# Editing a minibinder against a PqqD family chaperone

The target is the PqqD family peptide modification chaperone from Paenibacillus macerans.

Target sequence: MSNICKKIKSPCHKVQDDLYLVLSPVGNMVALNESLYFIWDNCNGRKSSHDMAVKLYDLCTNKHEININQMESDIDDAIVSLLEDQLIVRV

Starting binder: NVIRLSPIEFLFLIFEDFSEKSEGDKKKAFKEFKKYMKKFLKKSKVNKKFLKKFEKALEELEKIFLN

Co-folded model of the target and the binder:
Amino acid sequence: MSNICKKIKSPCHKVQDDLYLVLSPVGNMVALNESLYFIWDNCNGRKSSHDMAVKLYDLCTNKHEININQMESDIDDAIVSLLEDQLIVRV
Amino acid sequence: NVIRLSPIEFLFLIFEDFSEKSEGDKKKAFKEFKKYMKKFLKKSKVNKKFLKKFEKALEELEKIFLN
């Protein structure tokens, strides 16, 4: 089962590194760290957790120290959290 | 993990960012903050009931920091 999600269009304000504030259409006001923001912003209805893990891996300078399968698992956990707060929807 | 905020906490965090960028001129910062937040709320498309609660929270924040 593919974990493909689309972010719910929501305005976002970056306060500082590692602190992003989002207001969802249902009125949830939430704070996201850098990782959650990246995952939320990259949920476009066409990317799996694997696709996002590949993208993150390509951005890393220390690729040989990265377990891409663990990265994918961490992204899946983040997706669960974002779904619970209605910041993304499954497609 | 995602952290849920109250309306006043959400507004306070954004206003503090505006206040810092205005070098502590809270009156100027609040005026710009209100203009920004009206645009922010328009993009959010939240319902009228939420907008009233949000506007009330803006008034409360104004009282706390400007009066």

All structures and binding effects here are computed predictions, not experimental measurements.

## V2A and S6V

How do V2A and S6V change binding?

Prediction: They leave it about as is, so the starting design remains the reference, the best so far. Ala2 loosens valine's packing against target Val30, Leu32, Ser81 and Asp85, while position 6 still only grazes target Met29. Binder Arg4 gains a hydrogen bond to the target's Glu84 backbone, which may compensate.

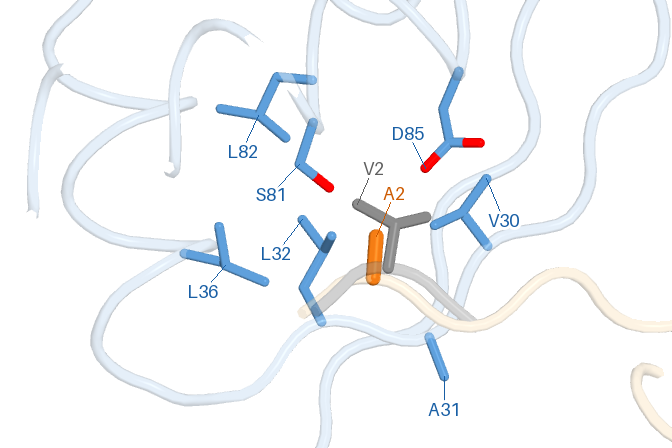
V2A near target Val30, Leu32, Ser81 and Asp85, with the old side chain gray, the new one orange and the target blue. Throughout, dashed lines are the polar contacts of just the one model drawn; the text counts only contacts that most of the models share.

## L5V, F40W, L41F and F50Y

Do these edits tend to improve or spoil binding?

Prediction: They tend to spoil it badly. In the reference, binder Leu5 and Phe50 meet target Met29, and Phe40 covers target Pro11, Cys12, His13 and Leu23. The mutant cannot be placed reliably, so its contacts offer no explanation.

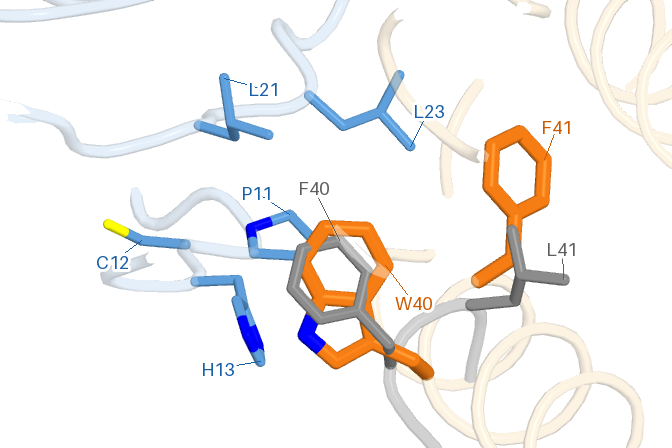
F40W and L41F near target Pro11, His13 and Leu23.

## V2S and F50L

Are V2S and F50L likely to strengthen binding?

Prediction: Yes, likely, and this mutant becomes the reference. Ser2 replaces valine's packing with hydrogen bonds to target Ser81 and Asp85, polar partners that plausibly suit a hydroxyl. Leu50 keeps target Gly27 but gives up Leu23 and Met29, while binder Arg4 gains contact with target Asn28 and the Glu84 backbone. Neither edit can be credited alone.

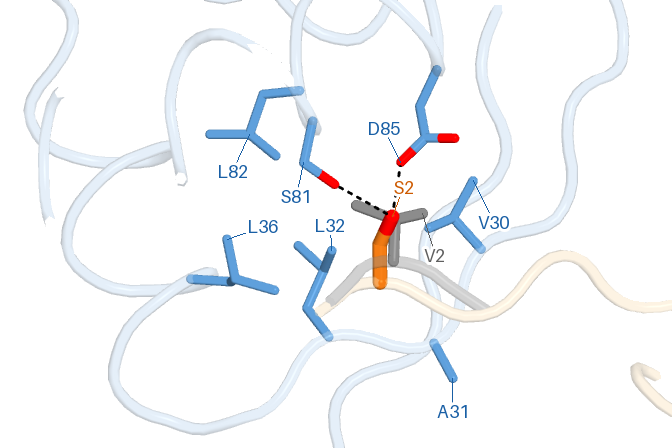
V2S near target Val30, Ser81 and Asp85.

## I3K, P7V, S44A and V46I

Briefly, what do these edits do to binding?

Prediction: They boost it, and all carry forward into the new reference. Each position keeps its target partners: Lys3 the Ala31 backbone, Val7 Met29, Ala44 Pro11 and Leu23, and Ile46 Leu23 and Pro25. Binder Arg4 and Leu5 gain packing against target Asp85 and Ala31, respectively. The more hydrophobic Ala44 and Ile46 may better suit their nonpolar partners, though no edit is tested alone.

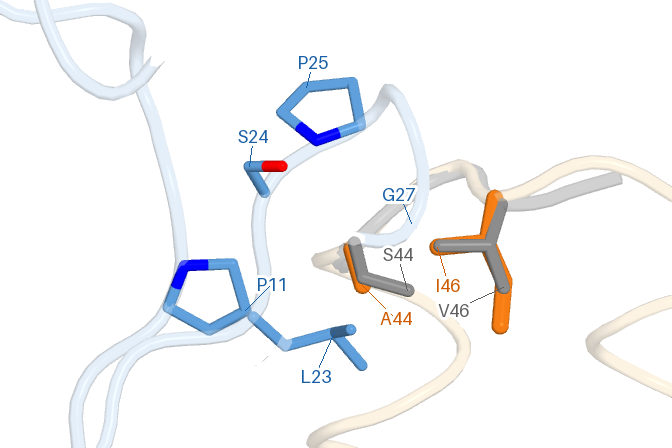
V46I and S44A near target Pro11, Leu23 and Pro25.

## E23G and N47S

Could you tell me whether E23G and N47S improve or spoil binding?

Prediction: They seem to do neither, and the reference stands. Binder loop position 23 has no lasting target contact either way, and Ser47 loses only asparagine's light touch on target Pro25.

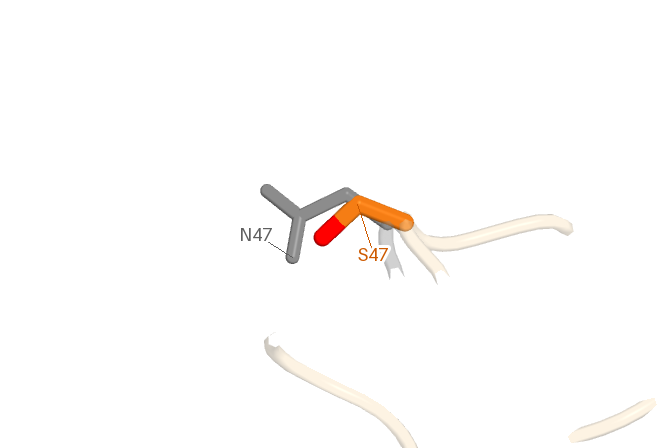
N47S, with no target residue near enough to draw.

## N1F, S2K, K3F and F40I

Is this mutant likely to bind more strongly?

Prediction: No, probably far more weakly. The binder's opening loop gains contacts: Phe1 bonds to the target's Asn33 backbone, Lys2 forms a salt bridge with target Asp85, and Phe3 rests against target Ala31. However, Ile40 retains only target Pro11, and binder Phe10 loses target Val22. These losses may outweigh the gains.

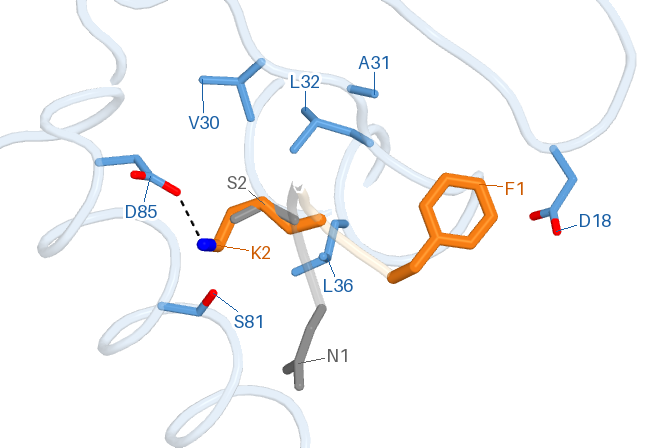
S2K and N1F near target Leu32, Ser81 and Asp85.

## F10K and L41H

How do F10K and L41H affect binding?

Prediction: They erode it severely, leaving no dependable bound structure. Binder Phe10 lies against target Leu21, Val22, Leu23 and Met29, a greasy patch that presumably suits charged lysine poorly. Leu41 only skims target Leu23, but its replacement could also matter.

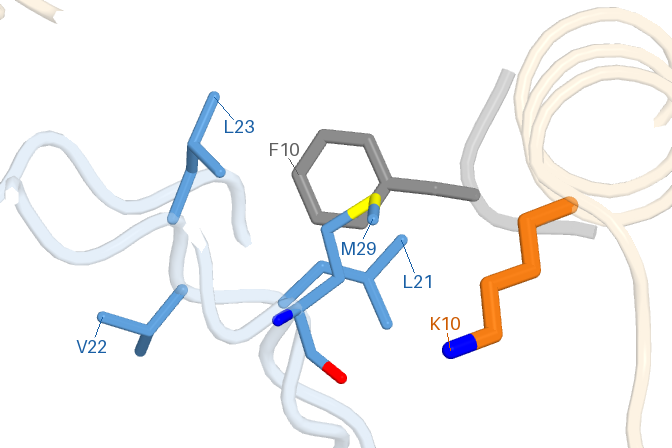
F10K laid onto the reference pose, near target Leu21, Val22, Leu23 and Met29.

## R4Y, L5F, F40Y and K43S

Would these edits improve binding or spoil it?

Prediction: They tend to spoil it greatly. Tyr4 hydrogen-bonds to target Asp85 but loses arginine's salt bridge there and its bond to Glu84. Ser43 nearly loses target Pro11. Broader packing by Phe5 and new bonds from Tyr40 to the target backbone apparently cannot compensate.

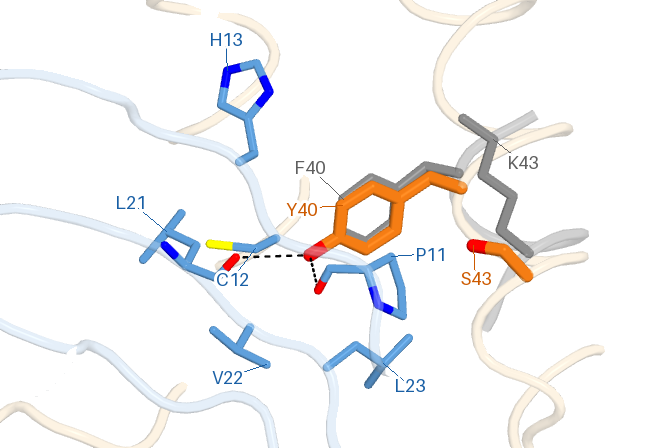
F40Y and K43S near target Pro11, Leu21 and Leu23.

## V7L, I14L, L41Y and I46T

Is stronger binding likely with these edits?

Prediction: No, it is probably much weaker. Leu7 and Leu14 keep their target partners, while Tyr41 loses a faint contact with target Leu23. Smaller, more polar Thr46 only brushes target Leu23, Ser24 and Pro25, so the loss of isoleucine's packing may contribute.

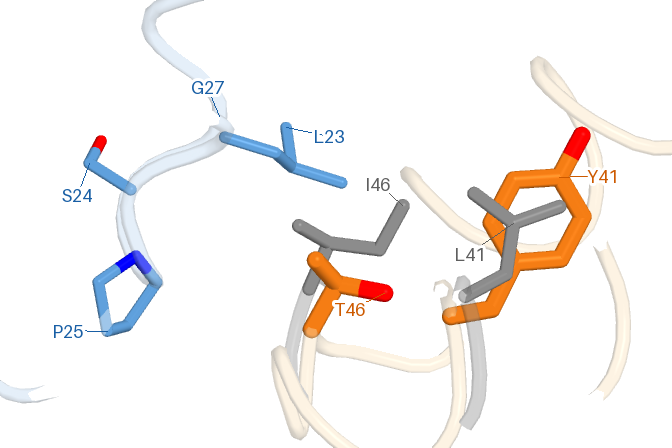
I46T and L41Y near target Leu23, Ser24 and Pro25.

## S2T and D17V

What happens to binding with S2T and D17V?

Prediction: It falls sharply. Thr2 adds packing and still bonds to target Asp85, but no longer to Ser81. Val17 keeps target Val15 but cannot make aspartate's hydrogen bond to His13. Binder Phe40 also loses target His13, and Leu5 loses target Ala31. Nonpolar contact seems a poor substitute for these hydrogen bonds.

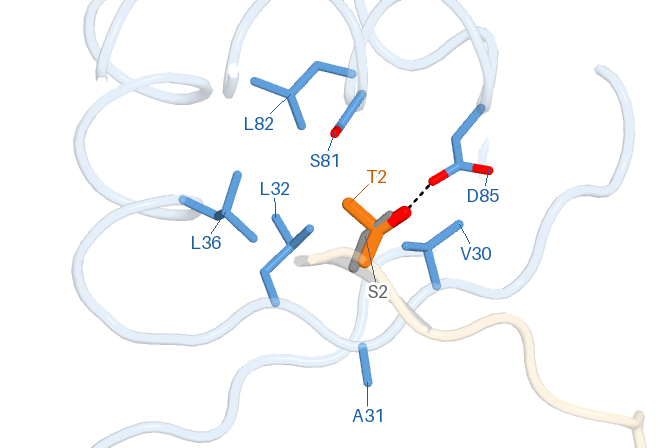
S2T near target Val30, Leu32, Ser81 and Asp85.

## D17E and K45I

Do D17E and K45I tend to help or harm binding?

Prediction: They tend to harm it greatly. Glu17 preserves the bond to target His13 but loses Val15, perhaps because the longer side chain fits less well. Position 45 still just grazes target Pro25, and binder Phe10 loses target Leu23.

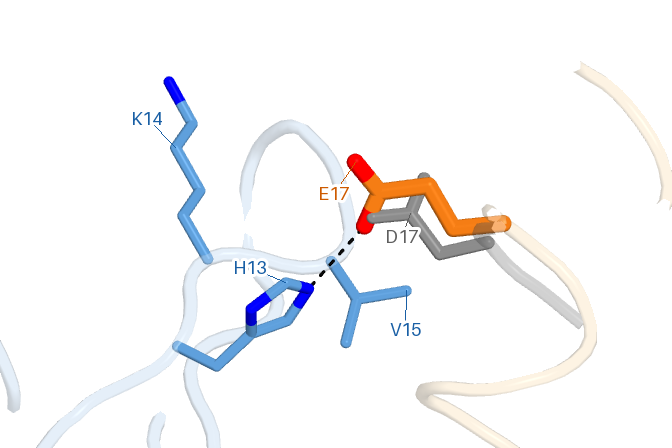
D17E near target His13, Lys14 and Val15.

## Y36Q and F40L

Are Y36Q and F40L likely to tighten binding?

Prediction: No, they probably weaken it severely. Gln36 gives up tyrosine's hydrogen bond and packing with target His13, and Leu40 loses target Cys12 and His13. Binder Arg4 and Ile46 also shed packing. Removing both aromatic neighbours of that histidine is a plausible cause.

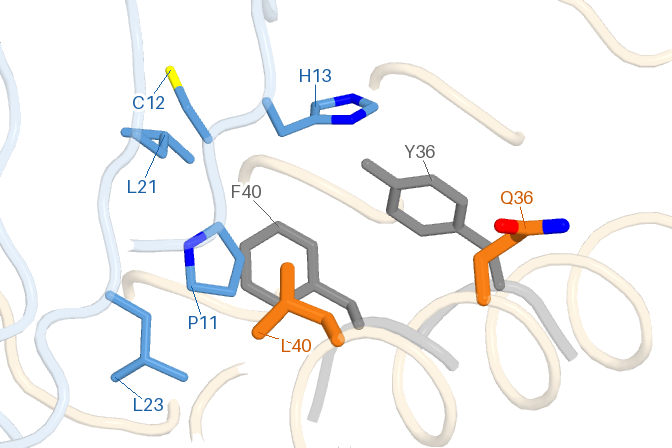
F40L and Y36Q near target Pro11, Cys12 and His13.

## L13F and F40Y

How do L13F and F40Y alter binding?

Prediction: They erode it heavily. Bulkier Phe13 only skims target Leu21, where leucine sits snugly. Tyr40 keeps phenylalanine's partners and adds backbone hydrogen bonds to target Pro11 and Leu21. Looser packing at 13 or the cost of burying a hydroxyl could be responsible.

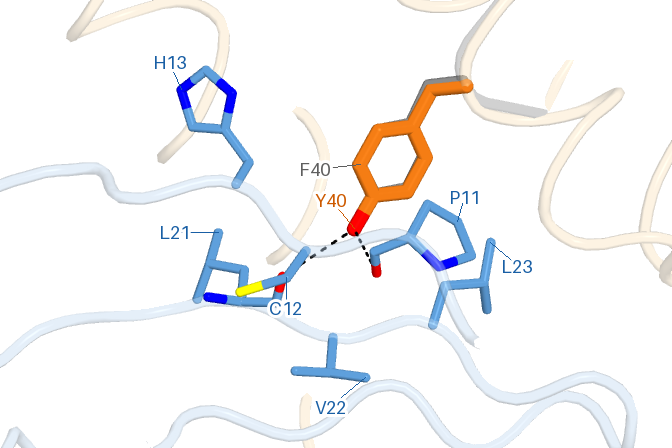
F40Y near target Pro11, His13, Leu21 and Leu23.

## L5I, S6F, F10M and N47F

Could you say whether this combination improves or spoils binding?

Prediction: It tends to spoil it badly, and the mutant's placement is uncertain. Binder Ser6 and Asn47 are peripheral in the reference, whereas Leu5 and Phe10 both press against target Met29. That surface may need particular shapes as well as hydrophobicity.

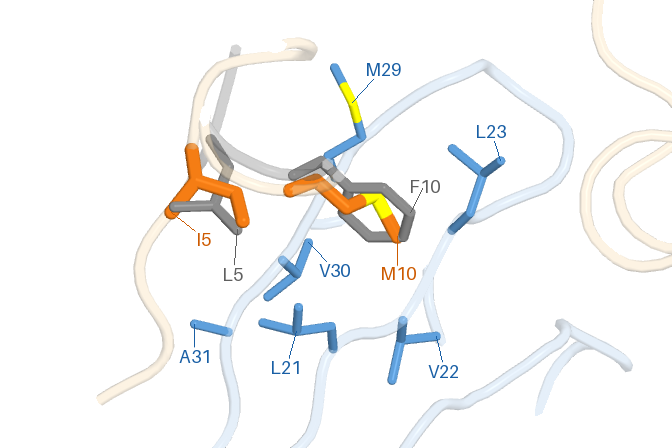
F10M and L5I near target Leu21, Leu23, Met29 and Ala31.

## R4Q, I14P, F40L and L50G

Are these edits likely to strengthen binding?

Prediction: No, they probably weaken it drastically. No reliable complex emerges, so the reasons are inferred. Gln4 lacks the charge to pair with target Asp85, Leu40 removes an interface ring, and Pro14 and Gly50 may destabilize the binder's helices.

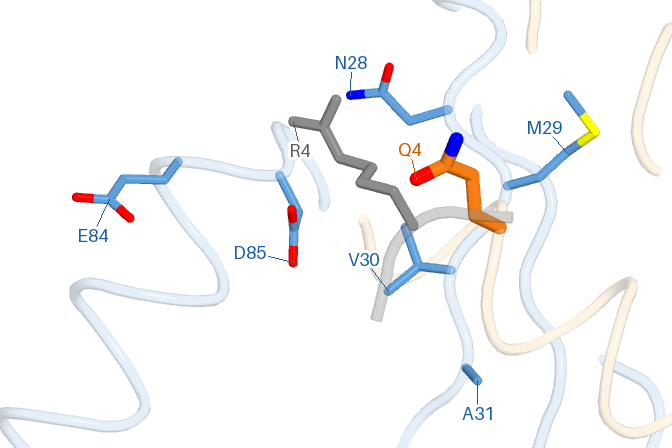
R4Q laid onto the reference pose, near target Asn28, Glu84 and Asp85.

## I14N, Y36E, F40I and F54L

How does binding respond to these edits?

Prediction: It drops steeply, with no trustworthy placement. In the reference, binder Ile14, Tyr36 and Phe40 all meet target His13, and Phe54 meets target Leu23 and Met29. Polar or smaller replacements probably strip away much of this packing.

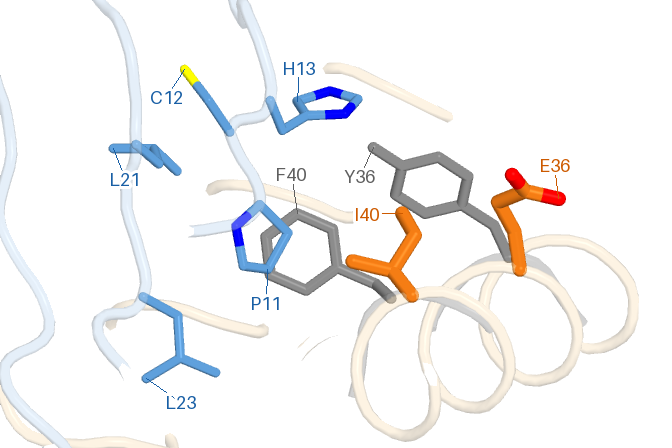
F40I and Y36E laid onto the reference pose, near target Pro11, His13 and Leu23.

## I14F and K45G

Would I14F and K45G tend to improve or spoil binding?

Prediction: They tend to spoil it severely. Phe14 retains target His13 and Leu21, and position 45 stays marginal. Binder Phe10 loses target Leu23, possibly through crowding, but the contacts hardly explain so large a drop.

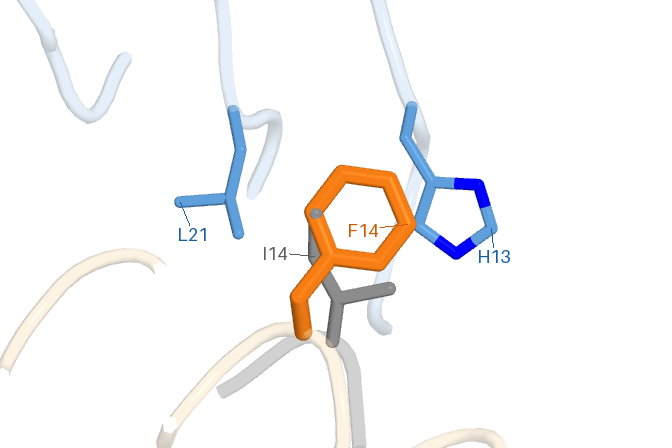
I14F near target His13 and Leu21.

## F10L and F18D

Is binding likely to be stronger with F10L and F18D?

Prediction: No, probably far weaker, and the bound arrangement is unresolved. Leu10 may cover the target's Leu21 to Leu23 stretch less fully than phenylalanine. Binder Phe18 scarcely reaches target His13, so aspartate there may instead disturb the binder's fold.

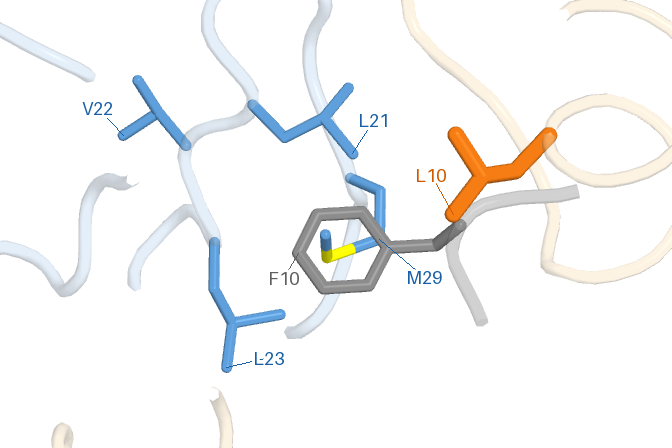
F10L near target Leu21, Val22, Leu23 and Met29.

## R4H, F10R, I14M and F40M

What effect do these edits have on binding?

Prediction: They erode it greatly, leaving no credible complex. Presumably His4 forfeits the salt bridge to target Asp85, Arg10 brings charge to a hydrophobic patch, and the flexible methionines fit less well around target His13.

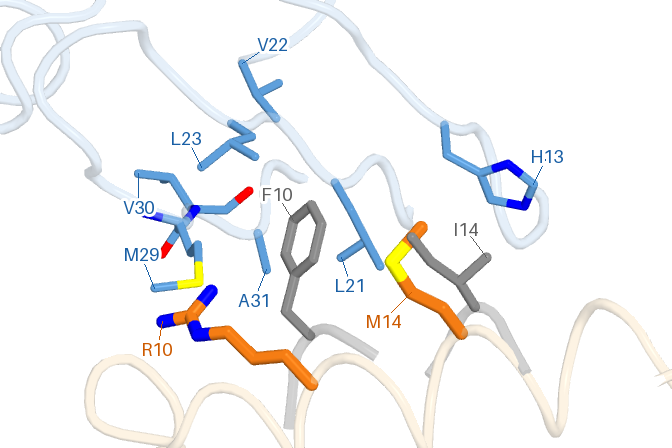
F10R and I14M laid onto the reference pose, near target His13, Leu21 and Met29.

## What does this target want from a binder?

The best design carries V2S, I3K, P7V, S44A, V46I and F50L. It is predicted to bind far better than the start, with a confidently modelled interface.

Final binder: NSKRLSVIEFLFLIFEDFSEKSEGDKKKAFKEFKKYMKKFLKKAKINKKLLKKFEKALEELEKIFLN

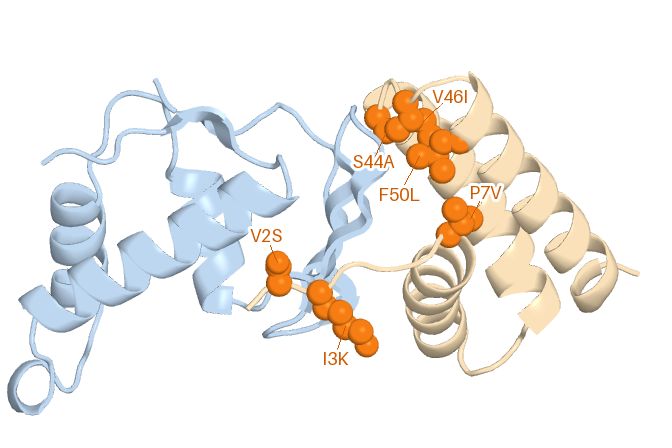
The final complex, with the target pale blue, the binder pale orange and side chains that differ from the start as orange spheres.

Because every mutant combines edits, preferences at single positions are inferences. In the binder's opening loop, the predictions favor backbone pairing from positions 3 and 5 to target Ala31 and Met29, a small hydroxyl at 2 for target Ser81 and Asp85, and arginine at 4 for the salt bridge to target Asp85.

Across the target's hydrophobic Leu21, Leu23 and Met29, they favor binder Phe10, supported by Leu5, Val7, Leu13, Ile14 and Phe54, with Leu50 beside target Gly27. Around target His13, they favor the binder's short, acidic Asp17 and aromatic Tyr36 and Phe40. Nonpolar Ala44 and Ile46 suit the target's Pro11, Leu23 and Pro25 edge.

The predictions argue against replacing binder Phe10, Ile14 or Phe40, even conservatively, since every mutant that does so fares far worse. They also disfavor putting charge on the hydrophobic patch, introducing helix breakers at the interface, or adding new contacts at the expense of this central packing.